The starting design is a 125-residue nanobody that lies along an exposed strand of its target, a ParE-like toxin from a bacterial type II toxin-antitoxin system.

Target sequence: MYEIFLTNTANKSQKKLDKPLRLKIKDSLTQIANDPEGLGEKLTSPLTNIYSHHIKYTGKEFRIAYSIDTDNLIVIVHLIAAHENFYKKLKLLIDR

Starting design: EVQLVESGGGVVQPGRSLRLSCAASGFTISSYAMHWVRQAPGKGLEWIGNINRRGRTFYNPSLKSLVTISRDDSTNTLYLQMNSLRAEDTAIYYCARPKEPGFYSSGPDPEDYYWGKGTLVTVSS

Predicted complex (target, then binder):
């Protein structure tokens, strides 16, 4: 079972969400910790080595972007955000 | 039942080194990611780093060259080694345990952790 490490950005963004959605996100992170490669969709260039998992909540879609450190069994969560502008935000976090 | 007790603080001269200890009771220290966080006078909390259940350390990039986190499982104790201390390192130093095993962050949110009472480090000539 992998450790889940939220970056400061990811942690702050999920804390702004309402409690039921935060609980769904925590359930998703627990599932990711058990099978991070199987549960998420691996993104294509230029976001290589990044996975995305989506959650539906109240008719809206939210996404969790993460990378996997298999040597240390750690999932690093980079972004938790609504689908709108998700990839733009993610590129800014990963590229600079 | 969960208790964290920091010790080893005090007044030290600039340029010196100091090792802080955090004695844990009510849980096994290697079962959680353990964190060090500090708060300088009038400032917010600043995350120093952690050591996870597998013994891997993560550090605040601005402090990485100055600090080392370790633990001794046989004494259930967490350590923070600080080198080349400066006046800006004056702070209350806390050890912290996340409430959820296996979930932790580099941005300390007080409600997600159990905290010690802190130990004061004053860097002054």
């Amino acid at each position: 079972m992998y450790e889940i490490f939220l970056t400061n950005t990811a942690n702050k963004s999920q804390k702004k969400l309402d409690k039921p959605l935060r609980l769904k996100i925590k359930d998703s992170l627990t599932q990711i910790a058990n099978d991070p490669e199987g549960l998420g969709e691996k993104l294509t260039s230029p976001l290589t080595n990044i996975y995305s998992h989506h959650i539906k909540y109240t008719g809206k879609e939210f996404r969790i972007a993460y990378s996997i450190d298999t040597d240390n069994l750690i999932v690093i969560v980079h972004l938790i955000a609504a689908h709108e502008n998700f990839y733009k935000k993610l590129k800014l976090l990963i590229d600079r | 039942e969960v208790q964290l007790v920091e010790s080893g603080g005090g007044v030290v001269q600039p340029g010196r080194s100091l090792r802080l200890s955090c004695a844990a009771s009510g849980f096994t220290i290697s079962s959680y990611a353990m964190h060090w966080v500090r708060q300088a006078p009038g400032k917010g909390l600043e995350w120093i780093g952690n050591i996870n259940r597998r013994g891997r350390t993560f550090y605040n990039p601005s402090l990485k060259s100055l600090v080392t986190i370790s633990r001794d499982d046989s004494t259930n104790t967490l350590y923070l080694q600080m080198n080349s201390l400066r006046a800006e390192d004056t702070a209350i130093y806390y050890c912290a345990r996340p409430k959820e095993p296996g979930f932790y962050s580099s941005g300390p949110d007080p409600e997600d952790y159990y905290w010690g009472k802190g130990t004061l480090v004053t860097v002054s000539s």

Every structure and binding outcome here is a prediction from a modelled interface, not a measurement. Residues are numbered sequentially along each chain, without an antibody numbering scheme.

The binder's CDR3 loop pairs with the strand through backbone hydrogen bonds from G102, Y104 and S106 to target I4 and L6. Its acidic residues meet two target lysines: E100 reaches K26, while D109, E111 and D112 gather around K15. The binder's CDR2 loop covers a neighbouring patch that includes target E3, F5, L73 and I74. Each mutant is made from, and compared with, the reference, meaning the best design so far.

Binder edit F103→A is predicted to give far looser binding than the reference. The phenylalanine, in CDR3, rests against target I4, L29 and T30, whereas the alanine mutant cannot be placed reliably. A lone methyl group probably leaves too much of this largely nonpolar patch uncovered.

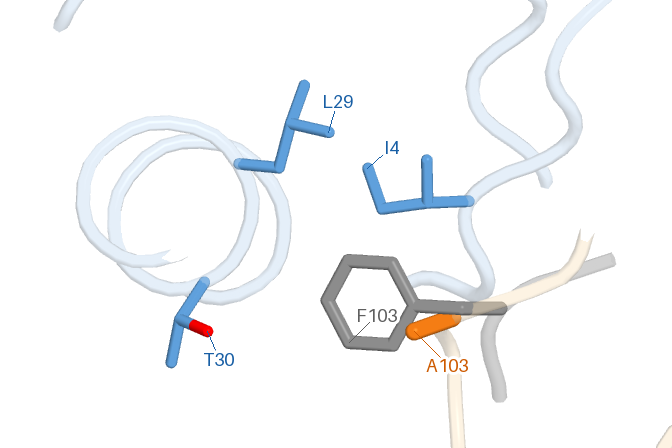
F103→A beside target I4, L29 and T30, with the old side chain gray, the new one orange and target residues blue. Here and below, any dashes link polar atoms that lie close in one sampled model; the text counts only contacts that most of the models share.

With Y104→V, predicted engagement with the target fades sharply. The tyrosine lies against target E3 and F5 while its backbone bonds to I4 and L6. No dependable pose emerges with valine, whose short, branched side chain presumably cannot replace the ring's broad contact.

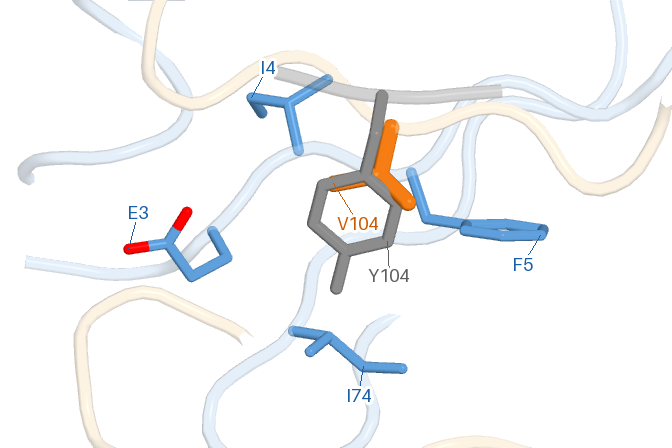
Y104→V with target E3, I4, F5 and I74.

In this model, S105→L appears to leave the nanobody worse at binding. The serine hydrogen-bonds to the backbone of target L6 and tucks against L6 and N11. The mutant's placement is uncertain, but leucine lacks the hydroxyl and may be too bulky here.

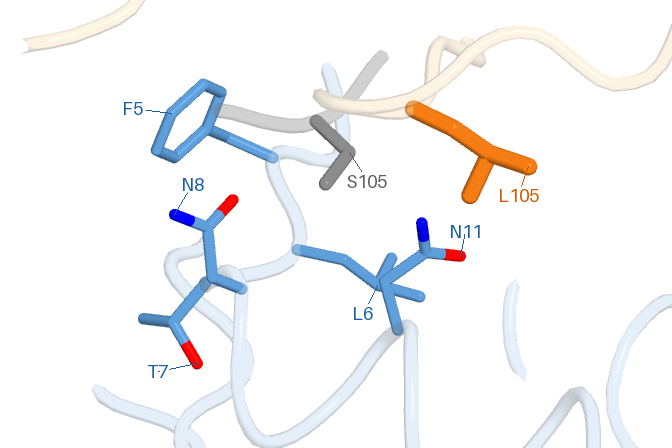
S105→L with target F5, L6, T7, N8 and N11.

E100→L is predicted to bind about on par with the reference. The glutamate forms a salt bridge with target K26, and leucine gives that up while still touching the lysine. The charge pair therefore seems to add little, as is common where water competes for both partners. E100 stays.

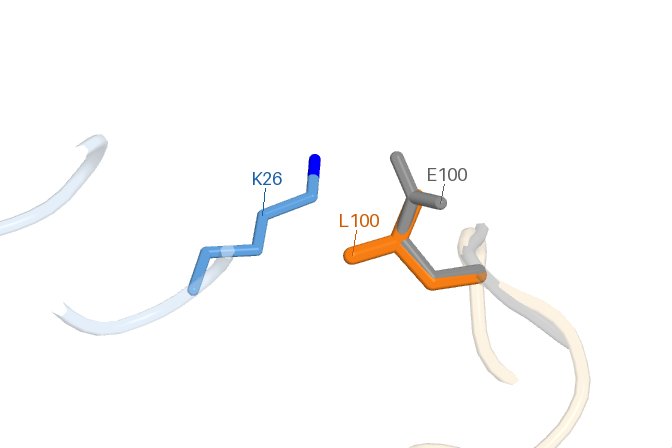
E100→L beside target K26.

The R54→W mutant's modelled engagement holds roughly steady. In CDR2, the arginine leans on target L73. Tryptophan keeps that contact and adds target E3, while binder R56 gains a hydrogen bond to the backbone of target D71. These additions bring no clear benefit, and the starting design remains the reference.

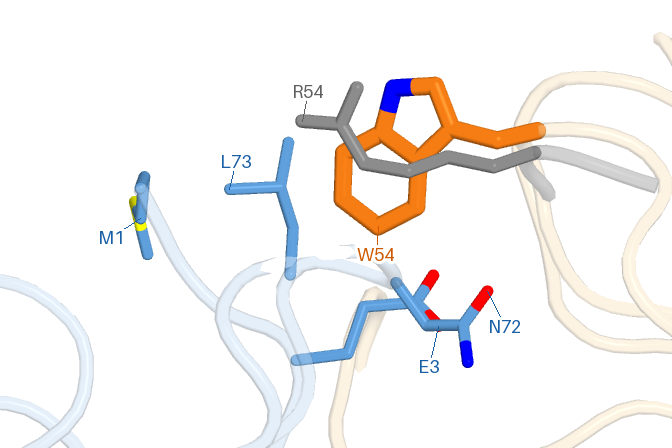
R54→W with target M1, E3, N72 and L73.

G107→D appears, in the model, to make a better binder. The glycine offers only a backbone hydrogen bond to target N11. Aspartate nestles against N8, N11 and K12 on a target helix, hydrogen-bonding to N11 and forming a salt bridge with K12. A short acidic side chain seems well matched to this polar, positively charged surface. The edit is carried forward.

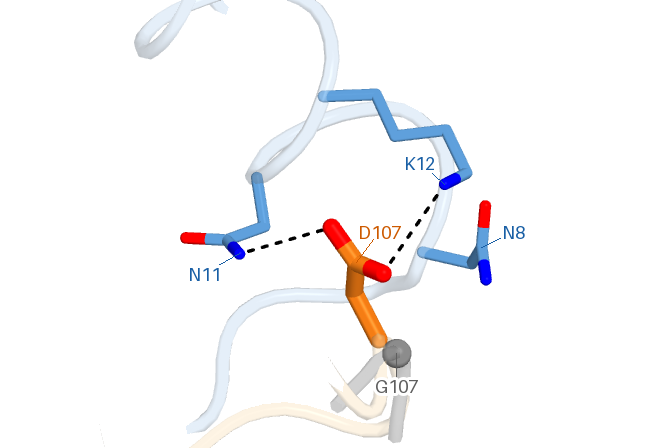
G107→D with target N8, N11 and K12.

F103→A, now made alongside D107, is predicted to bind far more loosely than the new reference. The ring here touches target I4, K26, L29 and T30, and without it the model again finds no convincing arrangement. The added helix contacts evidently cannot make up for losing this packing.

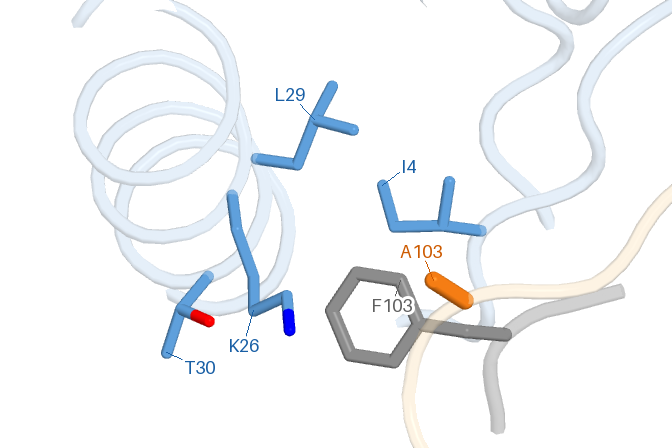
F103→A with target I4, K26, L29 and T30.

With S105→W, computed engagement falls steeply. Serine's hydrogen bond to target L6 and its fit against N11 give way to a complex too uncertain to interpret. Leucine and tryptophan both remove the hydroxyl, and the larger does more harm, which suggests limited room, although they were tried on different references.

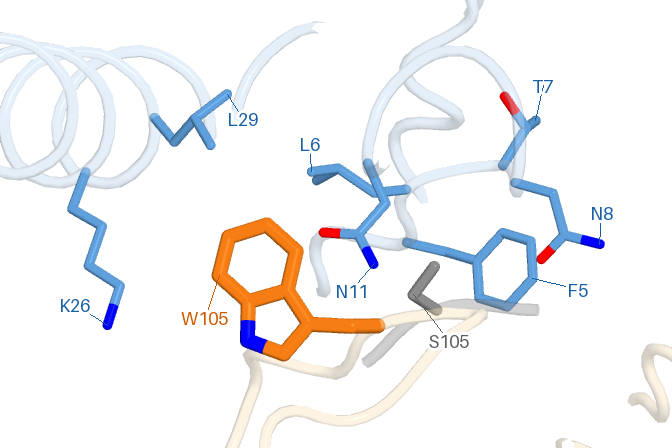
S105→W with target residues including L6, N11, K26 and L29.

In this model, S106→T leaves the nanobody far worse at binding. The serine touches target F5 and hydrogen-bonds to the backbones of L6 and N8. Threonine retains a hydroxyl, yet yields no trustworthy pose. Its extra methyl may crowd the strand pairing, a reminder that a conservative edit can be costly in a close fit.

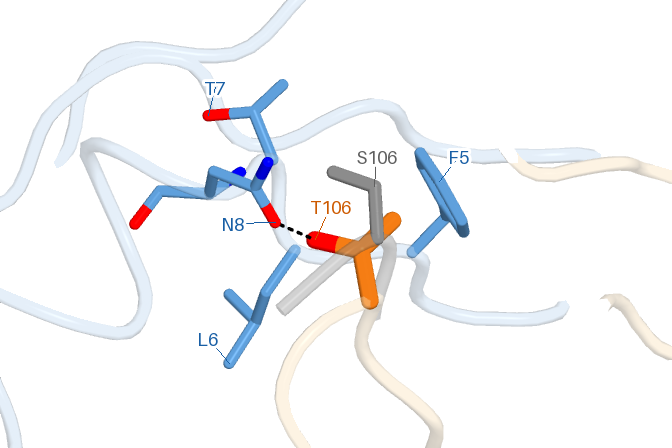
S106→T with target F5, L6, T7 and N8.

F58→H is expected to bind far more weakly than the reference. This CDR2 phenylalanine sits on target F5 and I74, and the histidine mutant has no well-defined placement. Histidine is also aromatic, but its smaller, more polar ring probably suits these greasy side chains poorly.

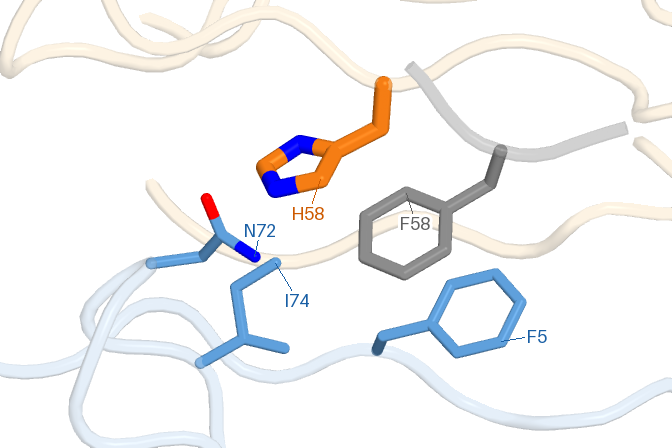
F58→H with target F5, N72 and I74.

With F103→I, predicted engagement strengthens. Isoleucine keeps the contacts with target I4 and L29 and drops those with K26 and T30. Elsewhere, binder R54 gains a hydrogen bond to the backbone of target M1, binder D112 gains one to target N11, and binder E100 settles against target K26, while binder S105 loses its bond to target L6. Read with the alanine results, this suggests that position 103 needs hydrophobic bulk but not a ring, though the gain may partly reflect the surrounding shifts. I103 joins D107 in the reference.

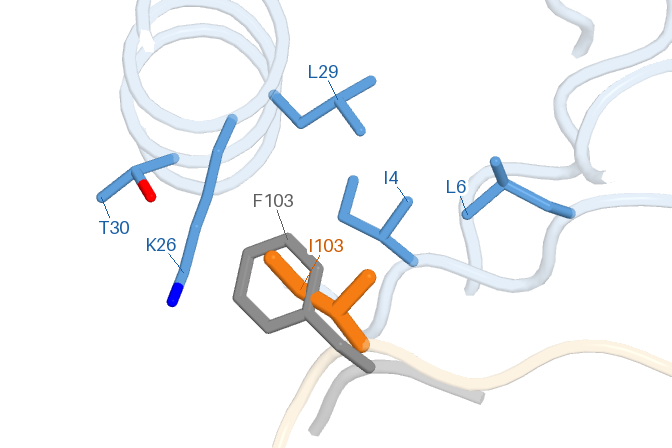
F103→I with target I4, L6, K26, L29 and T30.

N52→A appears to improve binding in the model. The CDR2 asparagine only grazes target E3 and I74, whereas alanine fits against I74. Nearby, binder R53 adds a backbone hydrogen bond to target E3, binder R54 meets target N72, and binder R56 recovers the salt bridge to target D69 that it had at the start. The recently gained bonds to target M1 and N11 disappear. Removing a poorly used polar group may let the loop seat better. A52 is carried forward too.

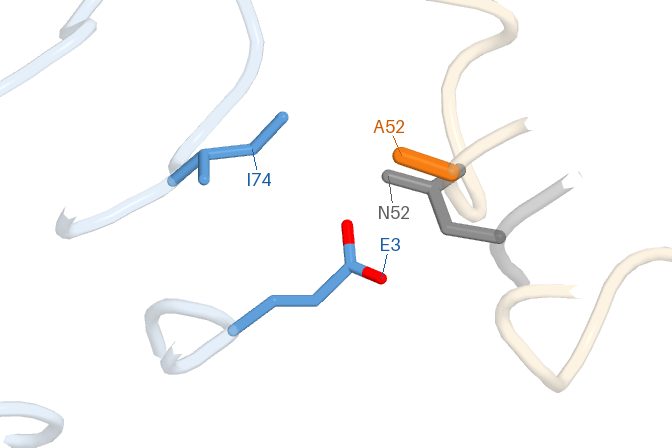
N52→A with target E3 and I74.

G102→I is predicted to bind more loosely than the reference. Isoleucine preserves glycine's backbone bond to target I4 and adds contact with target M1, while binder I103 gains packing against target L29. However, binder S105 loses its bond to target L6, which had returned in the reference, and binder D107 loses its packing against target N8 and N11. Bulk here may disturb the loop further along.

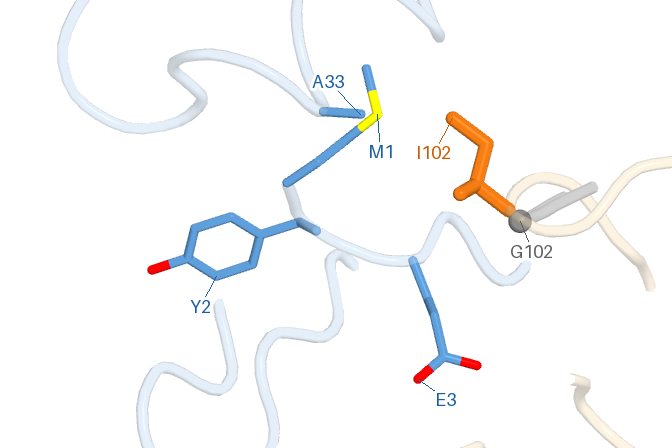
G102→I with target M1, Y2, E3 and A33.

The R56→K mutant's computed engagement is essentially unchanged. Like arginine, lysine lies against target N72 and I74, but the salt bridge to target D69 goes, as does binder A52's contact with I74. Neither lost contact seems essential. The reference keeps R56.

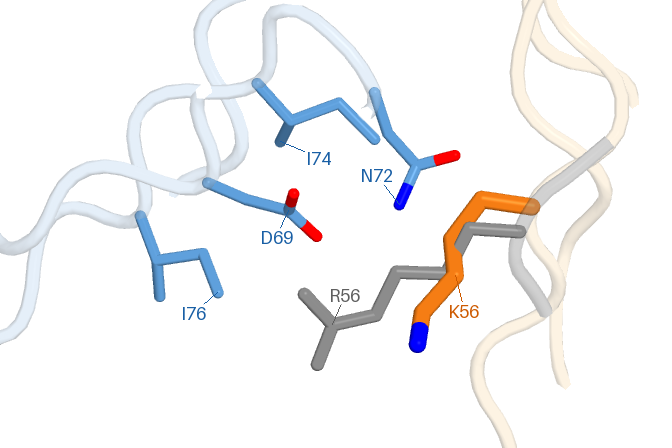
R56→K with target D69, N72, I74 and I76.

In this model, D109→Y appears to leave binding no better or worse. Tyrosine trades aspartate's salt bridge with target K15 for packing against the same lysine, and hydrogen bonds from binder S106 and D107 rearrange around target N8 and N11. Binder E111 and D112 also pair with K15, which may cushion the lost charge. The edit is not kept.

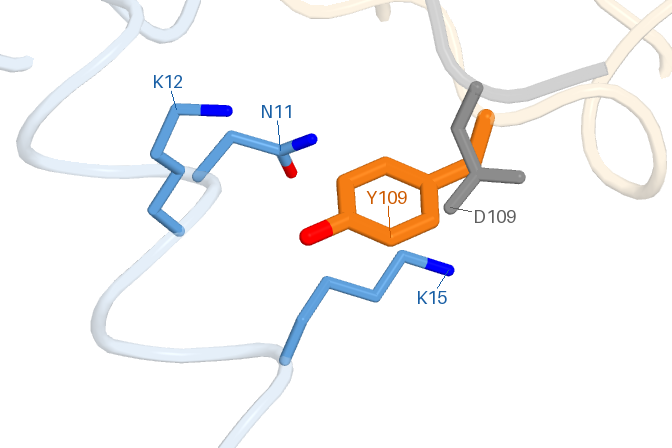
D109→Y with target N11, K12 and K15.

R54→S is predicted to bind far less tightly than the reference. The arginine now hydrogen-bonds to the backbone of target D71 and stretches across N72 and L73. Serine touches and hydrogen-bonds to N72 only, and binder A52 loses contact with target I74. Tryptophan, tolerated on an earlier reference, still reached L73, so reach may matter more here than positive charge.

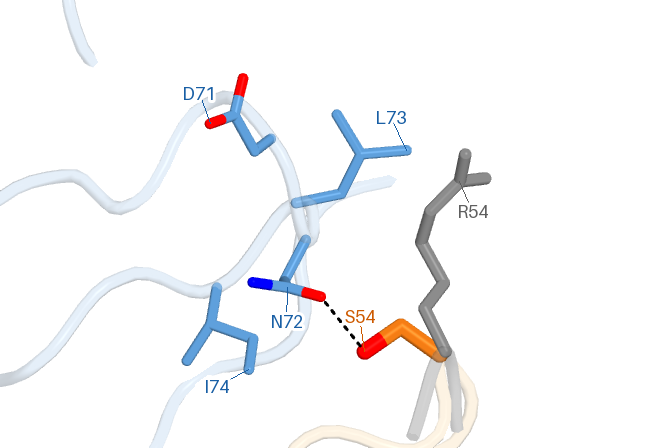
R54→S with target D71, N72, L73 and I74.

The best design overall is N52→A/F103→I/G107→D. It is predicted to bind far better than the starting design, and its interface is modelled with confidence.

Final design: EVQLVESGGGVVQPGRSLRLSCAASGFTISSYAMHWVRQAPGKGLEWIGNIARRGRTFYNPSLKSLVTISRDDSTNTLYLQMNSLRAEDTAIYYCARPKEPGIYSSDPDPEDYYWGKGTLVTVSS

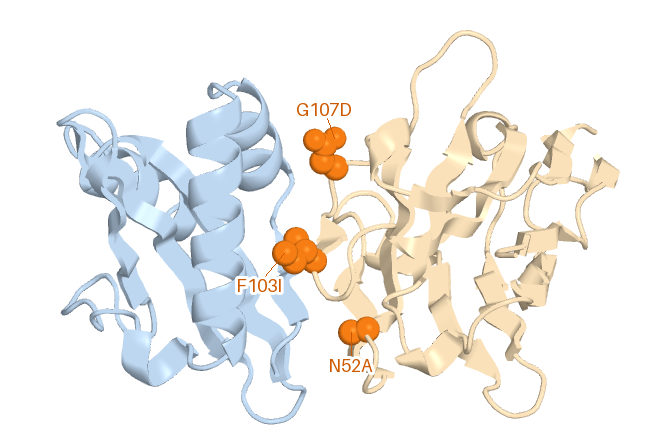
The whole final complex, with the target pale blue, the binder pale orange and the side chains from N52→A/F103→I/G107→D as orange spheres.

For this target, the predictions favor a binder whose CDR3 backbone pairs with the strand at target I4 and L6, with hydrophobic side chains packed around it. Binder position 103 needs nonpolar bulk against target I4, with isoleucine preferred to phenylalanine and alanine far behind. Binder Y104 and F58 cover target F5, and valine and histidine, respectively, are poor substitutes. Along the paired stretch, the predictions favor small residues, glycine at 102 and serine at 105 and 106, where every larger replacement tried does worse.

Around that core, they favor aspartate at binder 107 facing target N11 and K12, alanine at binder 52 beside target I74, and a side chain at binder 54 large enough to reach target L73. The salt bridges from binder R56, E100 and D109 each appear dispensable when the replacement still packs against the target. The changes to avoid are stripping hydrophobic cover from the strand, crowding the backbone pairing and cutting position 54 short.